Q: What are the target and the starting design?

A: The target is an SH3b domain-containing protein from Nitrospinota, possibly just one domain of it, and the binder is an antibody Fv.

Target: MEELLLDKSHTVHLKPEGEICNRLKQGTRVKIMNKKGNWLHITWRSGKKKGWINCYPQVDQSQSN

Starting design: VH: QVQLVQSGAEVKKPGSSVKVSCKASGGDFSSLYISWVRQAPGQGLEWMGWIYVNNGTTNYAQKFQGRVIITADESSNTAYMELNSLKSEDTAVYYCAKRLLILTSGPGGFTLWFLDIWGQGTMVTVSS VL: DIVLTQTPLSLPVSLGDQASISCRSSQSLVDSDGNNYLHWYLQKPGQSPKLLIYKVSNRFSGVPDRFSGSGSGTDFTLKISRVEAEDLGVYFCSQVNKYGQVTFGAGTKLELK

Predicted structure:
């Protein structure tokens, strides 16, 4: 799984377009498990955590964290 | 915690070939992109190419196209750079390095990266 | 081919000085999303290069805040507010284009007067 550096804060979702379950800060390193459209399935904390982040979020998304 | 350890120094004659090894540890080798970068004595850095270990896809700098062959062996966690038809101008330290991908917003989100872990370098001297 | 031109090639300093290093690109380094794909590396004497600054202005992990990067398009600058002995070495700017091709500037040697 290739390592990826987050250049901004991201919300983590249980599934693509699903419920938010976590937030990751800028500078967090994650590993890419797979991709589904604009959604990345990621893992962190040595595989103990996983979820989905949007790599191309819509313009009118929530404004803060 | 990927670490990259390279093979030892080599002395070669003009017209011969050299094959430098780069052994990876502490990570998932098949997921790595490994670049090769050289530095002639007292000179700057010169990117030669990279390999995606997973599928063997390579990308070479135009200057080295046709002379360089970059390969990877998953069974030994080792990448290789072979440079053919050596000349004295090829005298340099040869580095391997792995990319770290940056996620940014937008359609170009996977195109940004830099080289975060470098091997110790391998001196190749080409002389008569 | 994208050419990166660094100035000066040699920068003699005293410890505690401010230092400024320029990198100019032959083509704009802005992608369609507004990201500038320009990075800075430091190679200390006898060592492999190490990343300092990524994407113009972002300090890599462990890089002191006396290092700052700025610029956009074709003109970029690395500044060191107060040079320390461990900052001596050769600084390289670098870019990665959309085809995955990498180029480096020729380097700027930061050295004591």
């Amino acid at each position: 799984m290739e390592e990826l550096l987050l250049d901004k804060s991201h919300t983590v979702h249980l599934k693509p377009e699903g419920e938010i379950c976590n937030r990751l800060k800028q500078g967090t390193r994650v590993k890419i498990m797979n991709k589904k459209g604009n959604w990345l399935h990621i893992t962190w904390r040595s595989g103990k955590k996983k979820g989905w982040i949007n790599c191309y979020p819509q313009v009118d998304q929530s404004q803060s964290n | 915690q990927v670490q990259l350890v390279q093979s030892g120094a080599e002395v070669k004659k003009p017209g011969s070939s050299v094959k430098v090894s780069c052994k990876a540890s502490g990570g998932d080798f098949s997921s790595l992109y490994i670049s090769w970068v050289r530095q002639a004595p007292g000179q700057g850095l010169e990117w030669m190419g990279w390999i995606y270990v997973n599928n063997g896809t390579t990308n070479y700098a135009q200057k080295f196209q046709g002379r360089v062959i970059i390969t990877a062996d998953e069974s030994s966690n080792t990448a290789y750079m072979e440079l053919n038809s050596l000349k004295s101008e090829d005298t340099a330290v040869y580095y391997c390095a792995k990319r770290l991908l940056i996620l940014t917003s937008g359609p170009g989100g996977f195109t940004l990266w830099f080289l975060d872990i470098w091997g110790q370098g391998t001196m190749v001297t080409v002389s008569s | 081919d994208i050419v990166l031109t660094q100035t000066p090639l040699s920068l003699p300093v005293s410890l505690g000085d401010q230092a400024s290093i320029s990198c100019r690109s032959s083509q704009s380094l802005v992608d369609s999303d507004g990201n500038n794909y320009l990075h800075w590396y430091l190679q200390k004497p006898g060592q492999s290069p190490k990343l300092l600054i990524y994407k113009v202005s972002n300090r890599f992990s462990g890089v002191p805040d006396r290092f700052s990067g700025s610029g956009s398009g074709t003109d970029f600058t690395l500044k060191i507010s107060r040079v320390e002995a461990e900052d001596l070495g050769v600084y390289f700017c670098s870019q990665v284009n959309k085809y995955g091709q990498v180029t480096f500037g020729a380097g700027t040697k930061l050295e004591l007067k």

Binder residues carry HC or LC for heavy or light chain, and unprefixed residues are the target's. Numbering runs sequentially along each chain rather than following an antibody scheme. Structures and binding effects here are computed, not measured, and may be mistaken.

Q: How does the binder sit?

A: CDR-H3 lies along the target's N-terminal strand, with HC L101 and HC L103 hydrogen bonding to L5, backbone to backbone. HC L103 and HC F110 meet a largely nonpolar patch around L40 and C55. Salt bridges join HC K98 to E3, HC R99 to E2, HC D116 to R29 and LC K55 to D7. Each variant is compared with the best design so far, the incumbent.

Q: What happens with HC S31→Y in CDR-H1, plus HC R99→L, HC L100→I and HC F114→S in CDR-H3?

A: The variant is predicted to impair binding severely. No reliable pose emerges, so its contacts are unknown. Leucine cannot keep HC R99's salt bridge to E2, and serine offers L5 much less surface than HC F114 does, so both are plausible costs.

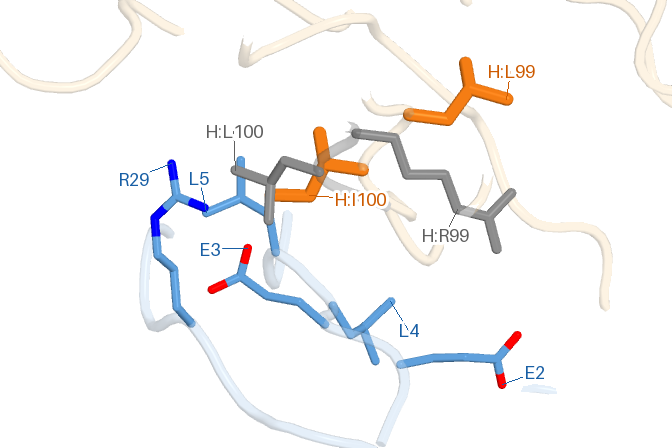
HC L100→I and HC R99→L near target E2, E3 and L5, with old side chains gray, new ones orange and target residues blue. Throughout, dashed lines are the polar contacts of just the one model drawn; some don't hold up in repeat predictions, and the text doesn't count them.

Q: And HC R99→E, HC L100→V, HC T104→V and HC S105→G, all in CDR-H3?

A: These too are predicted to impair binding greatly, leaving the placement uncertain. Glutamate would put a negative charge where arginine pairs with E2, and glycine lacks the hydroxyl of HC S105, which hydrogen bonds to K8.

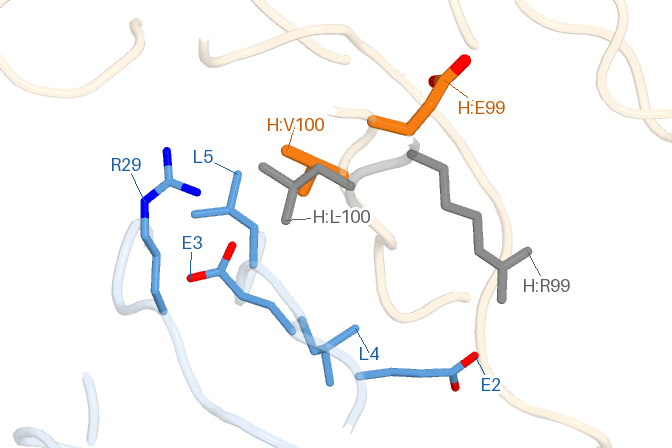
HC L100→V and HC R99→E near target E2, E3 and L5.

Q: What about HC Y33→D, HC I102→L and HC L103→E?

A: Binding is predicted to be badly impaired, with no dependable pose. HC L103 normally nestles among L4, L6, H10, L40 and C55, where burying a carboxylate would probably be costly. In CDR-H1, aspartate could also repel E2, which HC Y33 rests against.

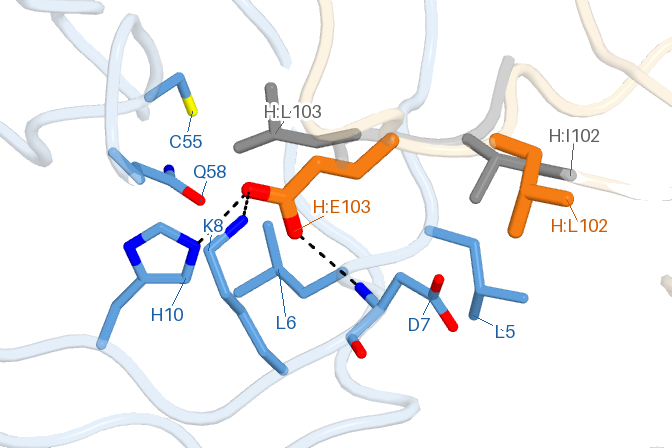
HC L103→E and HC I102→L near target L6, D7, H10 and C55.

Q: How do HC S31→G, HC R99→N and HC L103→G fare?

A: They are predicted to impair binding. HC G31 loses the hydrogen bond to M1's backbone, HC N99 loses the E2 salt bridge, and HC G103 only grazes the strand, vacating leucine's pocket. New contacts to E2 from HC Y33 and HC Y52 apparently fail to compensate.

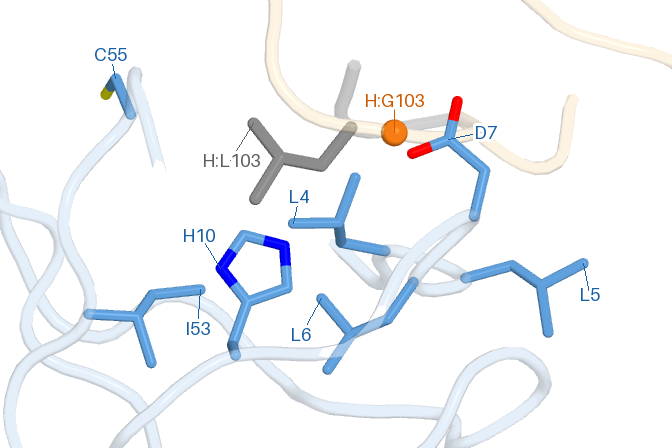
HC L103→G near target L4, L6, H10 and C55.

Q: What of HC L100→Y and HC D116→G, with LC N58→S in CDR-L2?

A: A large impairment of binding is predicted, and the complex cannot be placed reliably. Glycine gives up the salt bridge to R29, while tyrosine may fit poorly where HC L100 meets E3 and L5. LC N58 has little contact to lose, only brushing Q26.

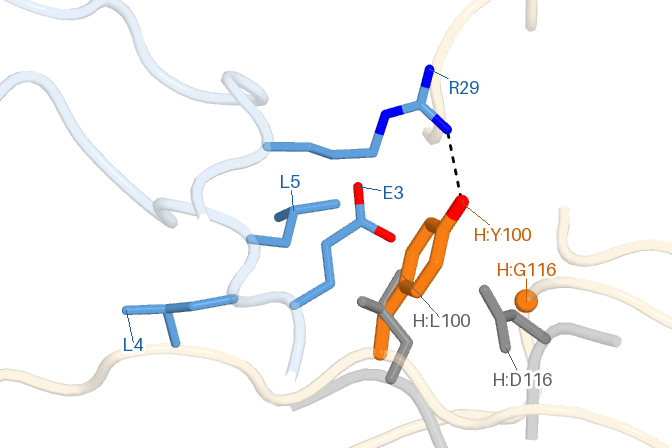
HC L100→Y and HC D116→G near target E3, L5 and R29.

Q: Next, HC Y52→K and HC T57→N in CDR-H2, HC L103→F, and LC Y99→N in CDR-L3?

A: This set is predicted to improve binding and becomes the incumbent. HC F103 keeps leucine's contacts, reaches I53 and adds a backbone hydrogen bond to D7. The other positions make no lasting target contact before or after, so fuller filling of the pocket is the likeliest explanation, though it is not isolated.

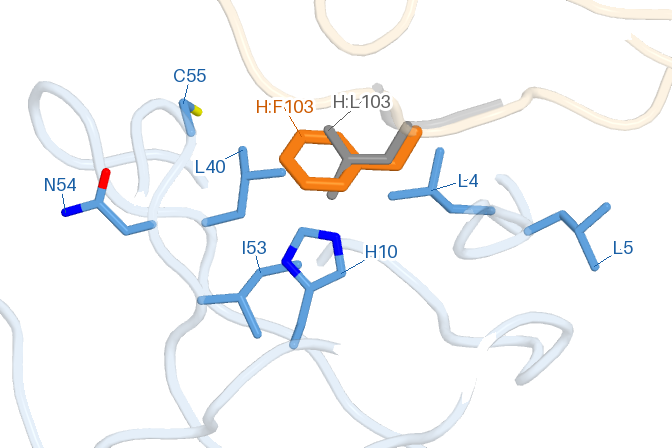
HC L103→F near target L4, H10, L40, I53 and C55.

Q: What follows from HC L32→F in CDR-H1, with HC L112→Q and HC D116→E in CDR-H3?

A: Binding is predicted to improve again, and all three carry forward. The longer HC E116 keeps the R29 salt bridge and, in this model, avoids aspartate's closeness to acidic E3. However, HC K98 loses its bridge to E3, and the other mutated positions stay off the target, so the contacts do not fully explain the gain.

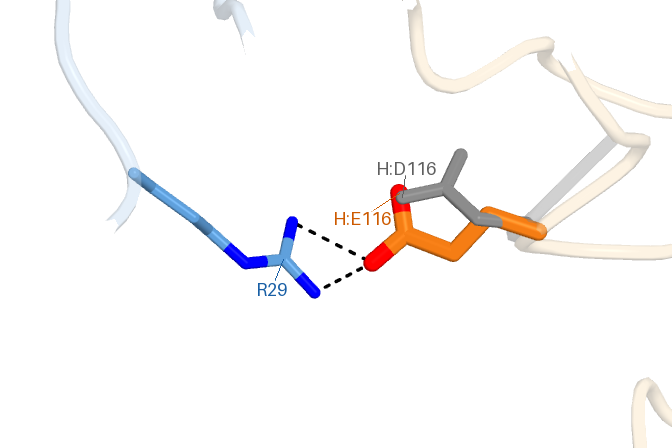
HC D116→E beside target R29.

Q: Consider HC Y33→F, HC F103→L, HC S105→L and HC E116→R.

A: The combination is predicted to impair binding. HC L103 retains its backbone bond to L5, but its side chain packs only against H10, and HC R116 faces R29 with a like charge. Those changes probably outweigh HC L105's new packing against K8, C55 and P57. HC F33 still meets E2.

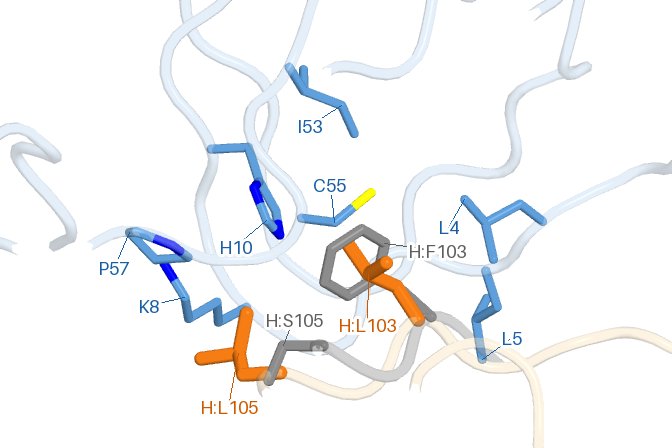
HC F103→L and HC S105→L near target K8, H10, C55 and P57.

Q: What comes of HC L100→Y, HC I102→Y, HC F110→L and LC N58→Y?

A: They are predicted to impair binding sharply, and no trustworthy pose results. Tyrosines at HC 100 and HC 102 may crowd the loop where it follows the target strand. The variant also shrinks HC F110 and replaces LC N58, which in the incumbent hydrogen bonds to Q26.

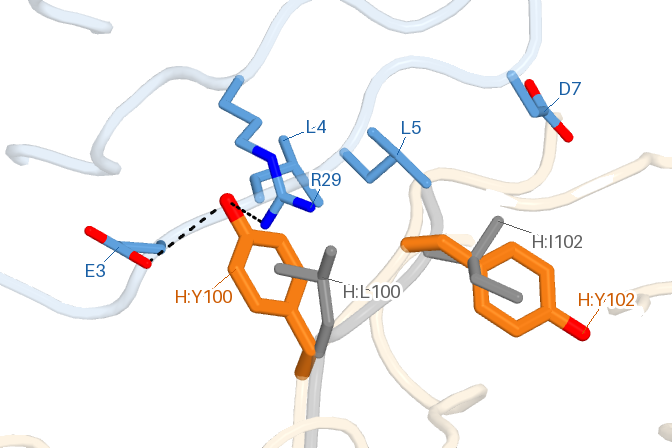
HC L100→Y and HC I102→Y near target E3, L5 and D7.

Q: And HC R99→K with HC F110→L?

A: The pair is predicted to impair binding. Lysine keeps the charge but loses the E2 salt bridge, perhaps lacking arginine's reach. HC L110 still touches L4 but no longer I32 or L40, suggesting that this nonpolar patch suits a larger side chain.

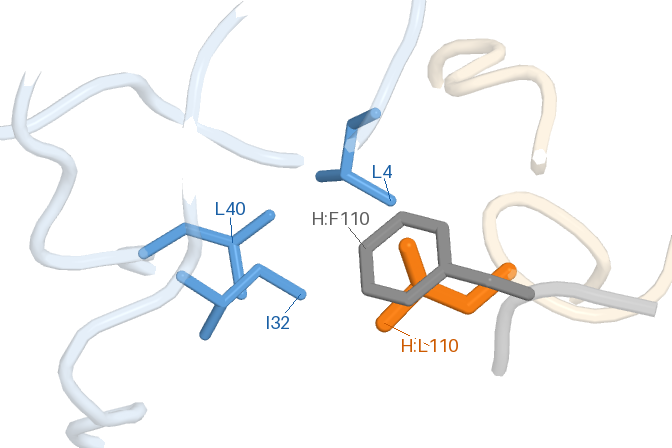
HC F110→L near target L4, I32 and L40.

Q: What if HC F103→L, HC Q112→L, HC E116→D and LC N99→Y restore starting residues?

A: Impaired binding is the prediction. HC L103 meets L4, L6 and L40 but gives up phenylalanine's contacts with H10, I53, C55 and P57, again suggesting an underfilled pocket. HC D116 keeps R29 but sits near E3, and the other two positions remain clear of the target.

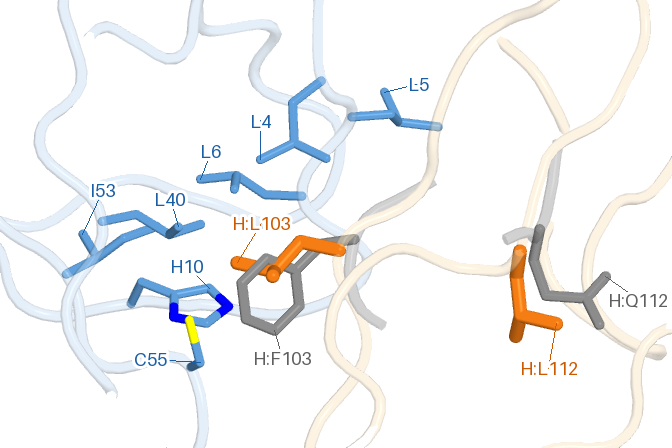
HC F103→L and HC Q112→L, with target L4, L6, L40 and I53.

Q: How about HC Y33→H, HC R99→N, LC Y54→N in the framework and LC K55→N in CDR-L2?

A: This variant is predicted to impair binding. The salt bridges from HC R99 to E2 and LC K55 to D7 both disappear, and LC N54 hardly reaches L5. HC H33 hydrogen bonds to E2, but that seems a poor exchange for positive charges facing these acidic residues.

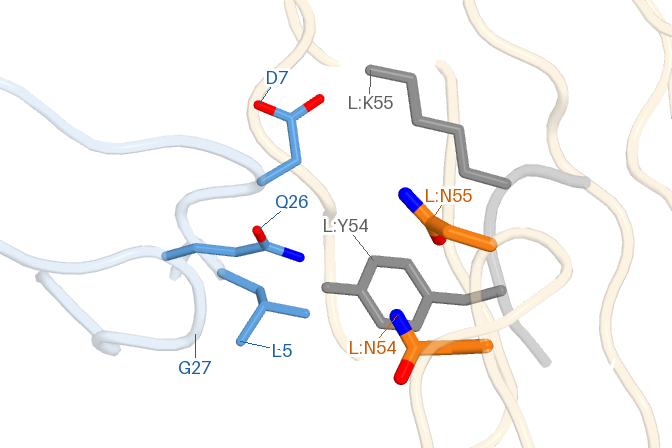
LC Y54→N and LC K55→N near target L5, D7 and Q26.

Q: What do LC Y54→Q and LC N58→D do?

A: Together they are predicted to improve binding, giving a new incumbent. The contacts do not explain why: LC Q54 makes only glancing contact with L5, where tyrosine packs, and LC D58 lacks asparagine's hydrogen bond to Q26.

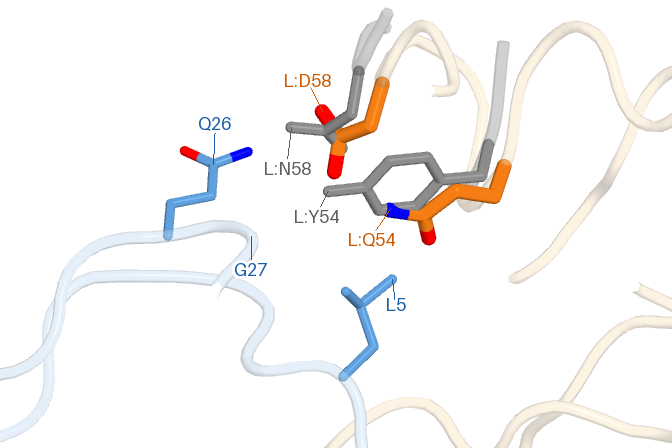
LC Y54→Q and LC N58→D near target L5 and Q26.

Q: And HC E116→D with LC Q54→Y?

A: Binding is predicted to stay about the same, so the incumbent remains. Tyrosine regains its packing against L5, and either acid pairs with R29. Here it is the incumbent's HC E116 that lies near E3, so avoiding that charge is no consistent advantage of glutamate. Unless the mutations offset each other, LC D58 looks like the source of the preceding gain.

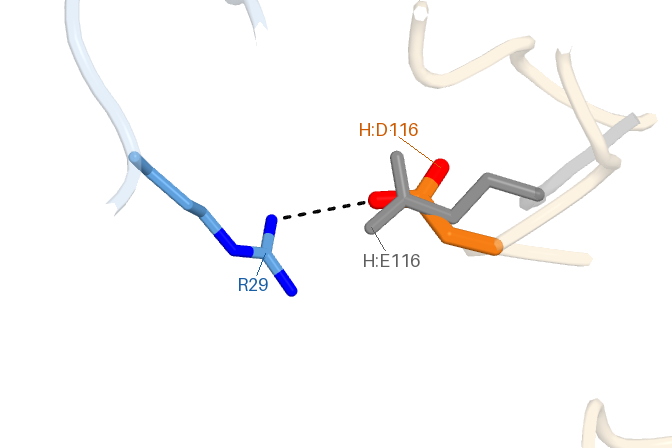
HC E116→D beside target R29.

Q: What about HC N54→G in CDR-H2, HC E116→D and LC D58→N?

A: These are predicted to impair binding. LC N58 regains its Q26 hydrogen bond and the R29 bridge survives, but HC D28 and HC S105 lose their bonds to the backbones of M1 and C55. The result fits a preference for LC D58, although HC G54, while off the target, could alter its loop's shape.

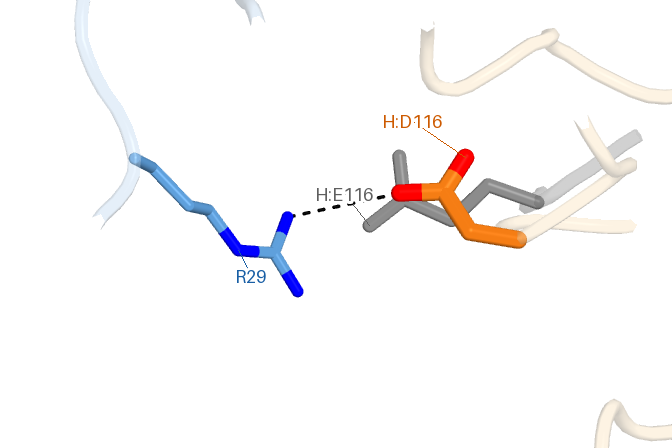
HC E116→D next to target R29.

Q: What is the effect of HC L100→N, HC F103→T, HC G106→W and HC E116→Y?

A: Binding is predicted to be heavily impaired, with the pose unresolved. Threonine would leave much of the pocket empty, and tyrosine cannot form the R29 salt bridge. HC G106 in CDR-H3 hydrogen bonds to C55 through their backbones, a close approach that tryptophan might obstruct.

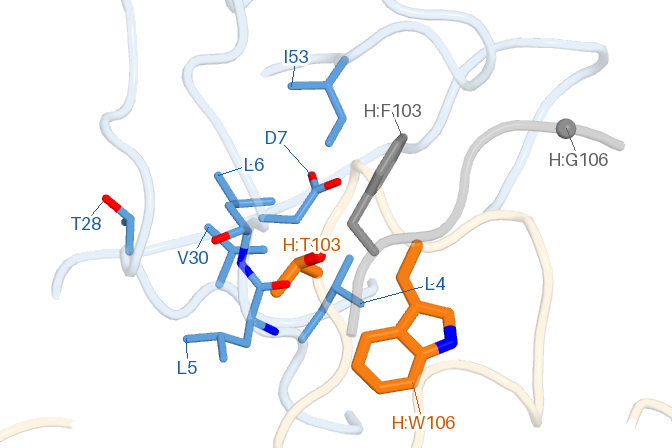
HC F103→T and HC G106→W laid onto the incumbent's pose, near target L4, L6 and I53.

Q: And HC L100→E, HC I102→V, HC G106→N and LC F60→L in CDR-L2?

A: They are predicted to impair binding markedly, and no convincing complex forms in the model. Glutamate would sit beside acidic E3 and nonpolar L5, while asparagine might constrain the loop near C55. HC I102 and LC F60 only skim the target, making them weaker suspects.

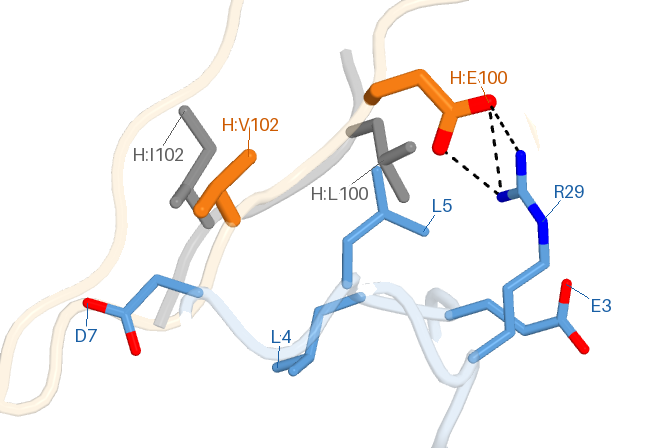
HC L100→E and HC I102→V near target E3, L5 and D7.

Q: How do HC F103→Y, HC T104→I, HC G106→V and HC E116→W turn out?

A: The predicted impairment of binding is large, again without a reliable pose. Tyrosine would bring a hydroxyl into a mostly nonpolar pocket, valine could stiffen the loop, and tryptophan removes the charge facing R29. None can be blamed individually.

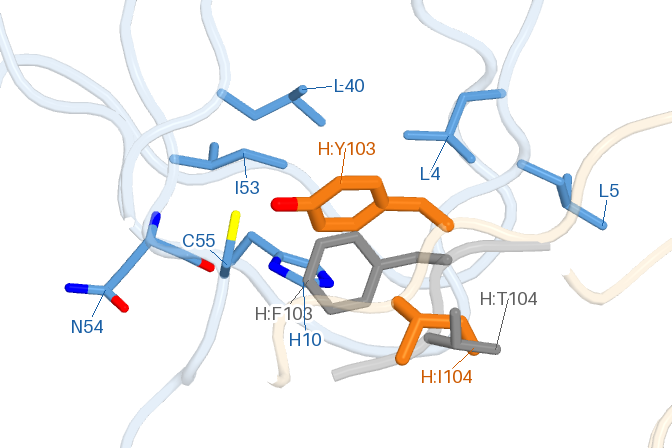
HC F103→Y and HC T104→I laid onto the incumbent's pose, near target L4, H10, I53 and C55.

Q: Which design comes out best overall?

A: The incumbent carrying HC L32→F, HC Y52→K, HC T57→N, HC L103→F, HC L112→Q, HC D116→E, LC Y54→Q, LC N58→D and LC Y99→N. It is predicted to bind far better than the start, with a confidently modelled interface.

Final design: VH: QVQLVQSGAEVKKPGSSVKVSCKASGGDFSSFYISWVRQAPGQGLEWMGWIKVNNGNTNYAQKFQGRVIITADESSNTAYMELNSLKSEDTAVYYCAKRLLIFTSGPGGFTQWFLEIWGQGTMVTVSS VL: DIVLTQTPLSLPVSLGDQASISCRSSQSLVDSDGNNYLHWYLQKPGQSPKLLIQKVSDRFSGVPDRFSGSGSGTDFTLKISRVEAEDLGVYFCSQVNKNGQVTFGAGTKLELK

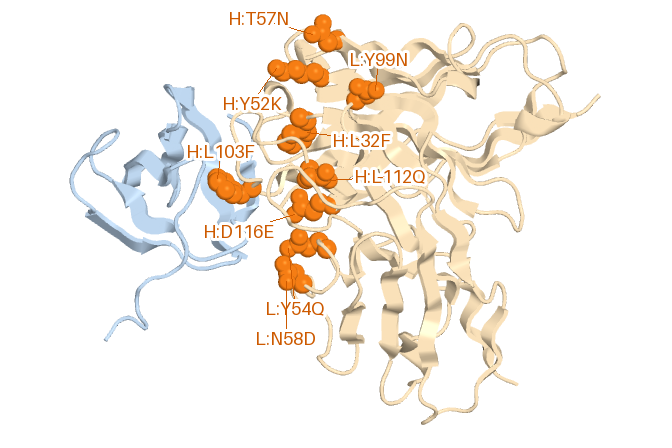
The whole final complex, with the target pale blue, the binder pale orange and side chains that differ from the start as orange spheres.

Q: So what does this target want from a binder?

A: The predictions favor a CDR-H3 whose backbone pairs with L5 and C55, with phenylalanine at HC 103 filling the pocket around L4, L6, H10 and I53, and another at HC 110 covering I32 and L40. Around that core they favor arginine at HC 99 for E2, lysine at LC 55 for D7 and either acid at HC 116 for R29. Aspartate at LC 58 also appears helpful, for unclear reasons.

They argue against small or polar residues at HC 103 and against removing or reversing those paired charges. HC L100 and HC G106 seem best kept, since every variant replacing either is predicted to bind far worse, though always alongside other mutations.